Editing a nanobody against a Gallionella nucleoside phosphorylase

The target is pyrimidine/purine nucleoside phosphorylase from Gallionella sp.

Target sequence: MSDKFENVSVGKIANVFFDGKCVSHSVYFADGTRKTCGVIMPNSQLNFEVGVPELMEITGGTCQVKIKGESAFKTYTAGTSFKVAENSSFDIHAGADAVNYVCSFG

Starting nanobody, numbered sequentially along the chain: QVQLQESGGGLVQAGGSLRLSCAASGYIDKDYIMGWYRQAPGKEREFVAAIDDLGRRIYADSVKGRFTISRDNAKNTVYLQMNSLKPEDTAVYYCAAGRIGSGRPKYWGQGTQVTVSS

Predicted starting complex, target first:
């Protein structure tokens, strides 16, 4: 199914941020890479400061995102993505629906 | 066995700066997040800032813009640069490591006192 990762290991303990407003699990691929698969709860306004570059793929819901240095929020829906440069940051706002995502690093 | 040792606390005037350090000894799983919590007298321990192995950082709203967390993986050390300090930042600051959030971090330091005078 296009909605699944195949042949991966999943960290059993969730990453829980922002008092439960963002929850993810780490996913480990055979080539040694790690992604996180997660959810941002409805009505959340969160800020993430990035180390290595990140790719945020939205897999469900709709959010508004403002990347550091940009002047305005932009809408992202399922099937869209945005990149965040090394040592940058982004604000992400979820509306009435939860936002599902996959985050890749490097 | 992981041991966390904080340093850098002290007395500072409002508007001033302090830099806390937390050195970890022993093996820490590379996927563990390191961070800082604080506890003021009569209050519950609260989250301050965290940084993961890839440098992703999160901050409590009350410290965003004033505090910066950083990590030196070669020294297995995490730092908290605290600028524009306010009397309400007065607390014991604890280093922590593990999964962050409603779950409890697996490892805690003994704490270092930060006092901000008006």
């Amino acid at each position: 199914m296009s909605d699944k990762f195949e042949n991966v290991s999943v960290g059993k303990i969730a990453n829980v941020f922002f008092d439960g407003k963002c929850v993810s699990h780490s996913v480990y691929f055979a080539d040694g890479t790690r992604k996180t698969c997660g959810v941002i709860m409805p009505n959340s306004q969160l800020n993430f400061e990035v180390g290595v570059p990140e790719l945020m793929e939205i897999t469900g819901g709709t959010c508004q995102v403002k990347i550091k240095g940009e002047s305005a929020f932009k809408t992202y829906t399922a099937g869209t993505s945005f990149k965040v440069a090394e040592n940058s940051s982004f604000d992400i706002h979820a509306g009435a629906d939860a936002v599902n995502y996959v985050c890749s690093f490097g | 066995q992981v041991q966390l040792q904080e340093s850098g606390g002290g007395l500072v005037q409002a508007g001033g700066s302090l830099r806390l350090s937390c050195a970890a000894s022993g093996y820490i799983d590379k996927d563990y997040i390191m961070g800082w919590y604080r506890q003021a007298p009569g209050k519950e321990r609260e989250f301050v800032a965290a940084i993961d192995d890839l440098g992703r950082r999160i901050y409590a709203d009350s410290v965003k813009g004033r505090f910066t967390i950083s990590r030196d993986n070669a020294k297995n050390t995490v730092y908290l640069q605290m600028n524009s300090l306010k009397p309400e930042d007065t607390a014991v600051y604890y280093c922590a490591a593990g999964r962050i959030g409603s779950g409890r971090p697996k490892y805690w330091g003994q704490g270092t006192q930060v006092t901000v005078s008006s």

All structures and outcomes here come from a prediction model rather than measurement, so real binding may differ.

The first mutant changes the nanobody's Asp31 to Ser, Leu54 to Ile and Tyr59 to His. The result is a predicted loss, and the starting design remains the baseline. In that design, Asp31 in CDR1 hydrogen-bonds to the target's Tyr28 and forms a salt bridge with its Arg34. In CDR2, Leu54 rests against the target's Val52 and Phe105, and Tyr59 against its Glu49. The model cannot place the mutant reliably. Serine gives up the charge that suits an arginine, but the blame could lie with any of the edits.

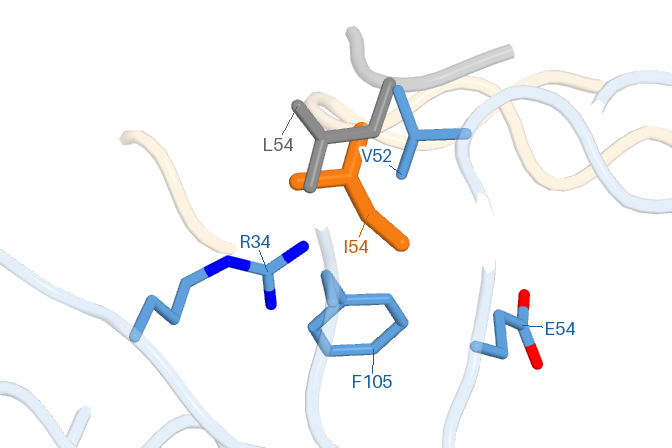
Leu54 to Ile near the target's Arg34, Val52, Glu54 and Phe105, with the old side chain in gray, the new one in orange and target residues in blue. Dashes in these pictures mark polar contacts in a single prediction; the text counts only contacts that most of the models share.

Changing Ile58 to Leu, in CDR2, gives a predicted loss and is not kept. The isoleucine lies against the target's Phe17 and Phe18, and with leucine the docking becomes uncertain. The two side chains are equally large and similarly greasy, differing in where they branch, so this aromatic patch seems to care about shape as well as hydrophobicity.

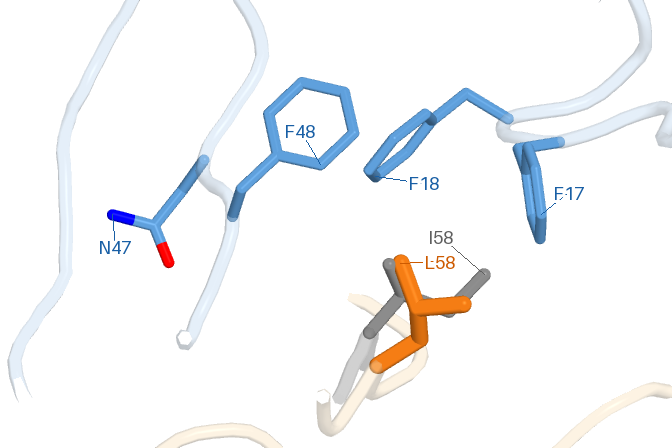
Ile58 to Leu beside the target's Phe17, Phe18 and Phe48.

Asp31 to Ile comes paired with Arg56 to Tyr. The model predicts a large loss, so the baseline stays. Arg56 in CDR2 does two jobs, leaning on the target's Phe48 and making a salt bridge with its Glu54. Tyrosine could offer a surface for the first but has no charge for the second, and isoleucine cannot replace the polar bonds of Asp31. No dependable complex emerges, plausibly because both charge pairs are removed at once.

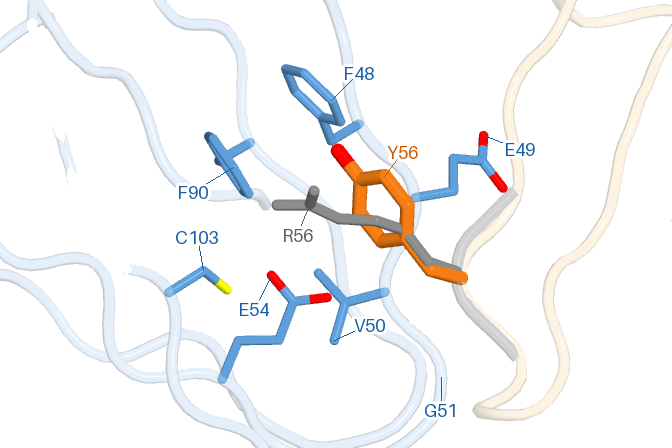
Arg56 to Tyr, overlaid on the baseline's pose, near the target's Phe48, Glu54 and Phe90.

The next mutant rewrites a stretch of CDR2: Arg56 to Tyr, Arg57 to Val and Ile58 to Trp. It is set aside with a large predicted loss. In the baseline, Arg57 pairs backbone to backbone with the target's Glu49 and also hydrogen-bonds to the backbone of its Val50. The mutant has no trustworthy placement. It strips two positive charges from beside the target's glutamates and adds a very bulky ring at position 58, and these effects cannot be separated.

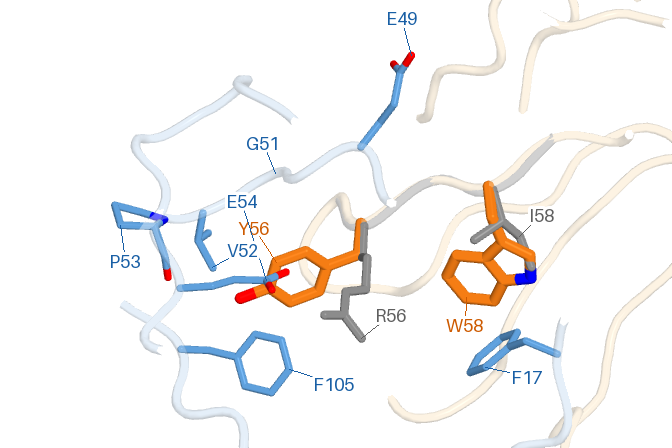
Arg56 to Tyr and Ile58 to Trp, overlaid on the baseline's pose, near the target's Phe17, Glu49 and Glu54.

Arg99 to Thr, in CDR3, brings a predicted gain and becomes the baseline. The arginine touches the target's Ile13 and hydrogen-bonds to its Asn15. Threonine keeps the former contact and drops the bond. Elsewhere, the nanobody's Ile33 now reaches the target's Asn15, and Ile58 reaches the target's Phe48. In this setting, the shorter side chain may let the other loops settle closer.

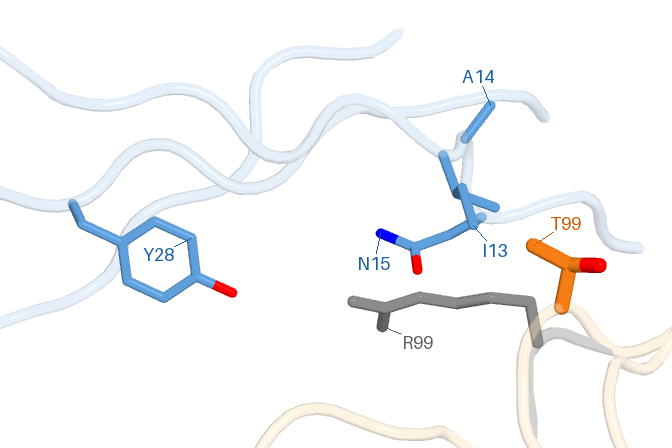
Arg99 to Thr near the target's Ile13, Asn15 and Tyr28.

With Gly103 to Phe, also in CDR3, the prediction is a loss and the glycine stays. Neither residue holds a steady contact with the target, while the nanobody's Arg57 stops resting against the target's Glu49. The ring gains nothing, and it may restrict a loop that benefits from glycine's flexibility.

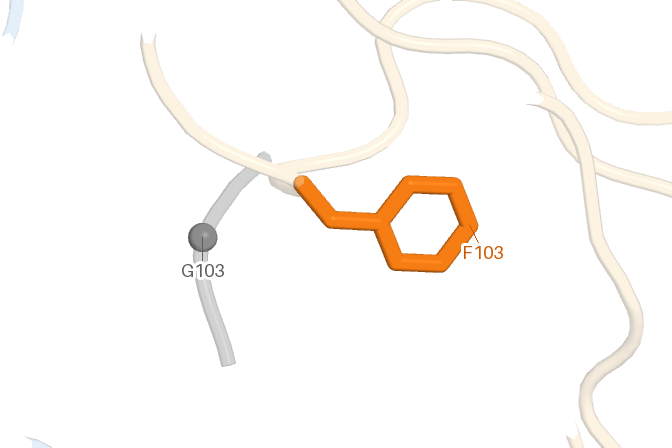
Gly103 to Phe, with the earlier nanobody overlaid on the mutant's pose and no target residue near enough to draw.

Leu54 to Ile, Arg57 to Lys and Ile58 to Gly are tried together. A large predicted loss follows, and none is retained. The model finds no convincing way to dock this mutant. Glycine removes the side chain that now spans the target's Phe17, Phe18 and Phe48, which is a likely cause. Still, lysine lacks arginine's broad hydrogen-bonding tip, and isoleucine changes the shape facing the target's Val52, so either could contribute.

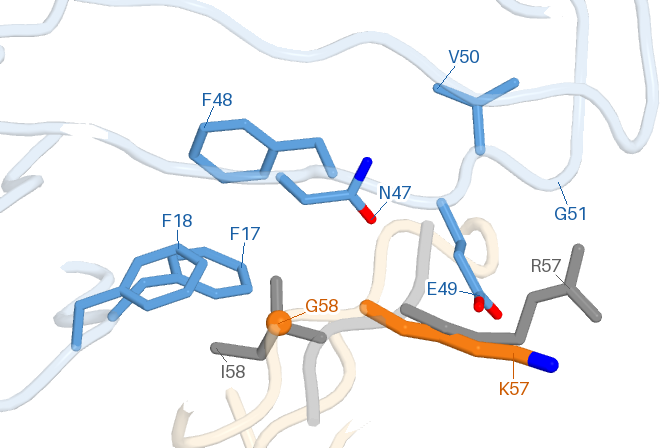
Arg57 to Lys and Ile58 to Gly near the target's Phe17, Phe18, Phe48 and Glu49.

Another mutant touches each of the CDRs, with Lys30 to Ile, Leu54 to Phe and Ile100 to Gly. It earns a predicted gain, and all three edits enter the baseline. Phe54 keeps leucine's contacts with the target's Val52 and Phe105, including the backbone hydrogen bond to Val52, and extends to the target's Arg34. A flat aromatic ring is a good partner for both phenylalanine and arginine. Position 30 has no lasting contact before or after, and Ile100 was only brushing the target's Val16 and Phe17, which glycine leaves alone. The ring is the most visible explanation, though this mutant does not isolate it.

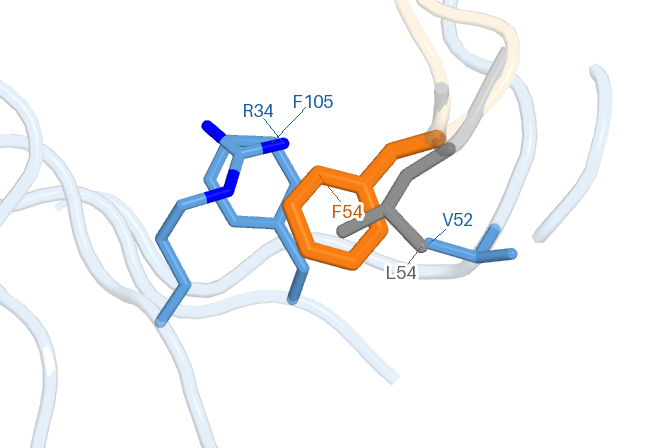
Leu54 to Phe among the target's Arg34, Val52 and Phe105.

Combining Ile33 to Asp with Phe54 to Ala produces a large predicted loss, and the baseline holds. Ile33 in CDR1 normally sits against the target's Asn15 and Phe17. Aspartate would put a charge next to that phenylalanine, while alanine would vacate most of the space beside the target's Val52 and Phe105. With two hydrophobic contacts undermined, the model no longer settles on a binding position.

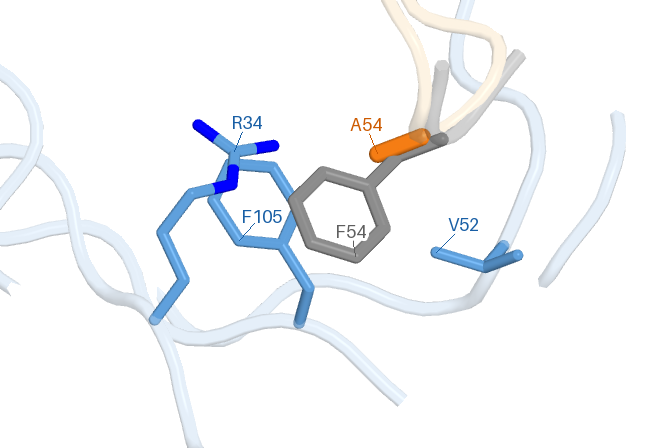
Phe54 to Ala beside the target's Arg34, Val52 and Phe105.

Next come Ile33 to Val and Gly101 to Thr. The pair shows a predicted loss and is dropped. Valine, one carbon shorter, still meets the target's Phe17 but no longer its Asn15. Position 101 in CDR3 only grazes the target's Ile13 as either residue. Reduced reach at position 33 is a reasonable reading, although threonine may also stiffen CDR3.

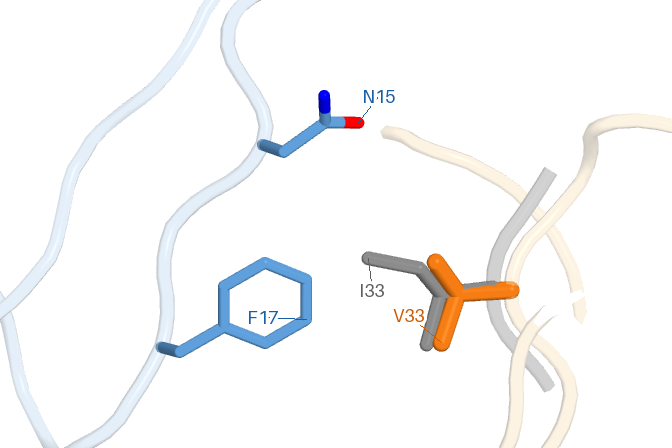
Ile33 to Val near the target's Asn15 and Phe17.

For Arg57 to Asn with Gly101 to Arg, the outcome is a large predicted loss, leaving the baseline as it is. The mutant's position on the target is unresolved. Asparagine can in principle keep the backbone bond to the target's Glu49, but it lacks arginine's length and complementary charge. The new arginine at 101 also adds bulk near the target's Ile13, so the cause is open.

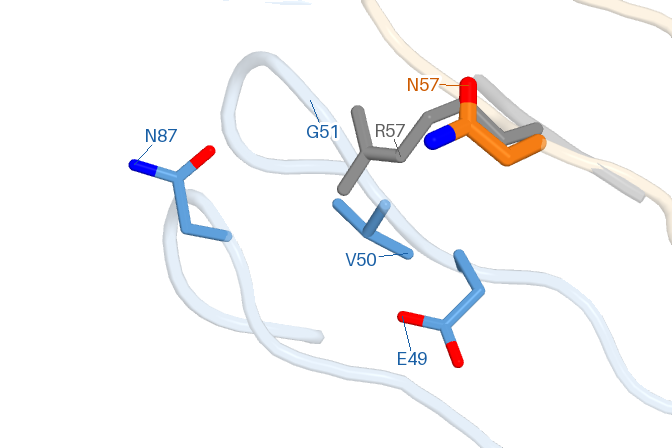
Arg57 to Asn, overlaid on the baseline's pose, beside the target's Glu49, Val50 and Gly51.

Asp31 to Val and Gly103 to Arg are then made together. They amount to a large predicted loss and go no further. Valine cannot make aspartate's hydrogen bond to the target's Tyr28 and finds no steady partner. Arg103 reaches the target's Asp19, where glycine only skimmed its Val16. The interface also shifts: the nanobody's Tyr32, Arg56 and Gly101 gain contacts with the target's Asn15, Phe105 and Ala14 respectively, while Ile58 loses the target's Phe48 and Thr99 loses its Ile13. The new contacts apparently do not make up for the old ones.

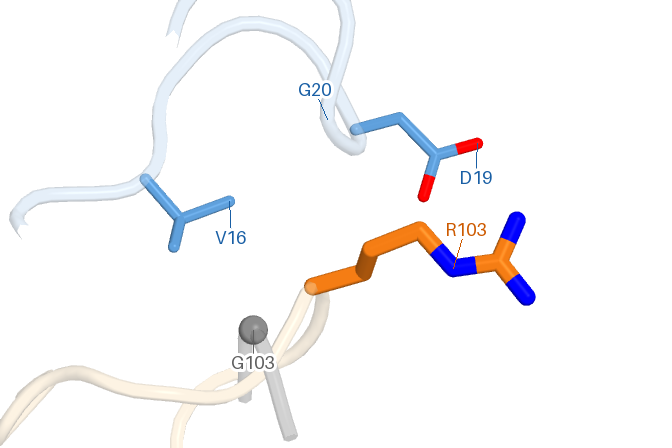
Gly103 to Arg near the target's Val16, Asp19 and Gly20.

The following mutant carries Tyr32 to Asp in CDR1 and Ser102 to Gly in CDR3. This is a predicted gain, and both edits join the baseline. Neither position engages the target steadily, before or after, so the contacts do not explain the result. An indirect effect on loop shape is possible.

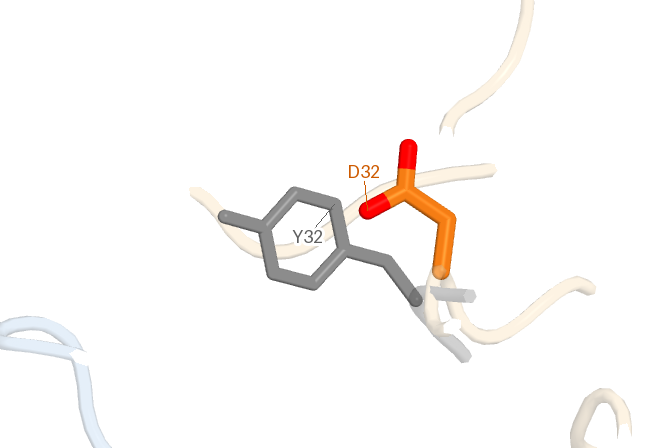
Tyr32 to Asp, with no target residue close enough to be drawn.

Returning Phe54 to Leu registers as a predicted loss, so phenylalanine stays. Leucine preserves the backbone bond to the target's Val52 and the contacts with its Val52 and Phe105, but falls short of its Arg34. This single edit isolates position 54 and supports the idea that the ring's extra reach is useful.

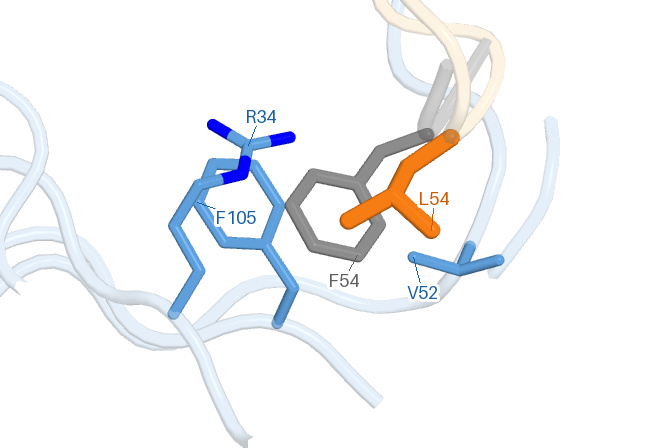
Phe54 to Leu next to the target's Arg34, Val52 and Phe105.

Gly103 to Tyr yields a predicted loss and is discarded. Tyrosine makes only glancing contact with the target's Val16, just as glycine does. The contacts offer no clear reason, but as with phenylalanine here, a ring may constrain the loop without adding a useful interaction.

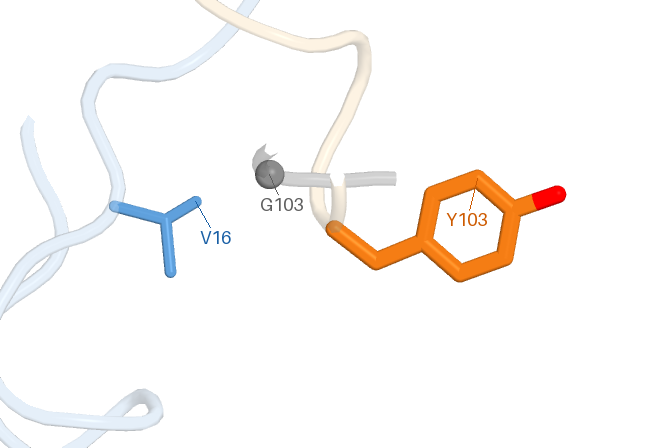
Gly103 to Tyr near the target's Val16.

Changing Thr99 back to Arg gives a predicted gain, and this mutant becomes the baseline. Arginine keeps the contact with the target's Ile13 and restores the hydrogen bond to its Asn15. The opposite edit was also a predicted gain earlier, so neither residue is better in every setting. Five other positions have changed since then, including nearby 100 and 102, both now glycine. A more flexible CDR3 may accommodate the long side chain more easily.

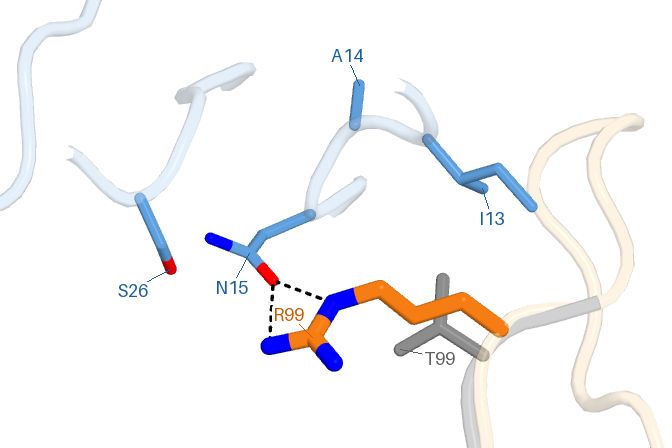
Thr99 to Arg near the target's Ile13, Asn15 and Ser26.

Ile58 to Phe is paired with Gly103 to Glu. The prediction is a large loss, and neither is adopted. Phe58 meets the same target residues as isoleucine: Phe17, Phe18 and Phe48. Glu103 touches the target's Val16 and hydrogen-bonds to the backbone of its Gly20, but also presses a negative charge against its Asp19. The nanobody's Arg56 picks up the target's Phe105, yet Ile33 loses the target's Asn15 and Phe17, and Gly55 loses its backbone bond to the target's Gly51. Charge repulsion, the larger ring or both may be pushing the interface out of line.

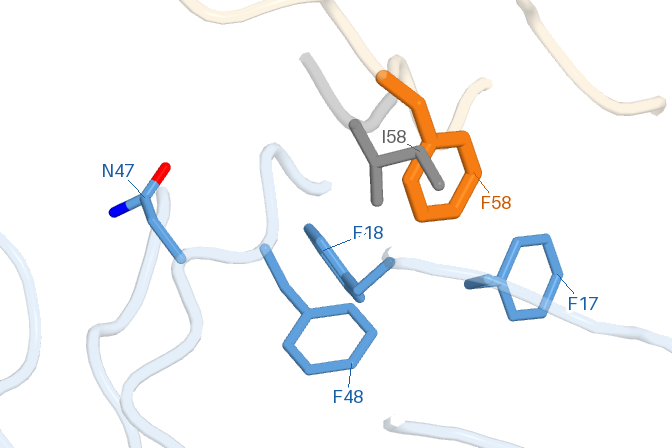
Ile58 to Phe among the target's Phe17, Phe18 and Phe48.

The best design overall is the baseline with Arg99 restored. It differs from the start by Lys30 to Ile, Tyr32 to Asp, Leu54 to Phe, Ile100 to Gly and Ser102 to Gly. It shows a large predicted gain over the start, and its interface is modelled with confidence.

Final sequence: QVQLQESGGGLVQAGGSLRLSCAASGYIDIDDIMGWYRQAPGKEREFVAAIDDFGRRIYADSVKGRFTISRDNAKNTVYLQMNSLKPEDTAVYYCAAGRGGGGRPKYWGQGTQVTVSS

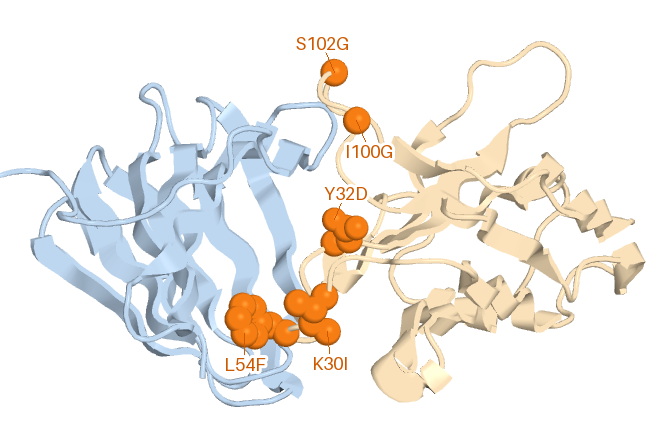
The whole final complex, with the target in pale blue, the nanobody in pale orange and side chains that differ from the start as orange spheres.

Against this target, the predictions favor an interface built around CDR2. The nanobody's positions 54, 55 and 57 make backbone hydrogen bonds with the target's Val52, Gly51 and Glu49. Position 54 does best as an aromatic ring spanning the target's Arg34, Val52 and Phe105. Isoleucine is favored at 58, against the target's Phe17, Phe18 and Phe48, and at 33, against its Asn15 and Phe17.

Around those contacts, the predictions favor complementary charges, though these are never tested singly. The nanobody's Asp31 and Asp53 pair with the target's Arg34, and Asp31 also bonds to its Tyr28. Arg56 pairs with the target's Glu54, while Arg57 and the framework residue Lys64 pair with its Glu49, which Tyr59 also touches. In CDR3, the modelled preference is for Arg99 by the target's Ile13 and Asn15, provided it sits in the glycine-rich loop of the final design. The changes to avoid, by these predictions, are shrinking or reshaping the hydrophobic contacts, removing the charge pairs, and putting a large side chain at 103, whether aromatic or charged.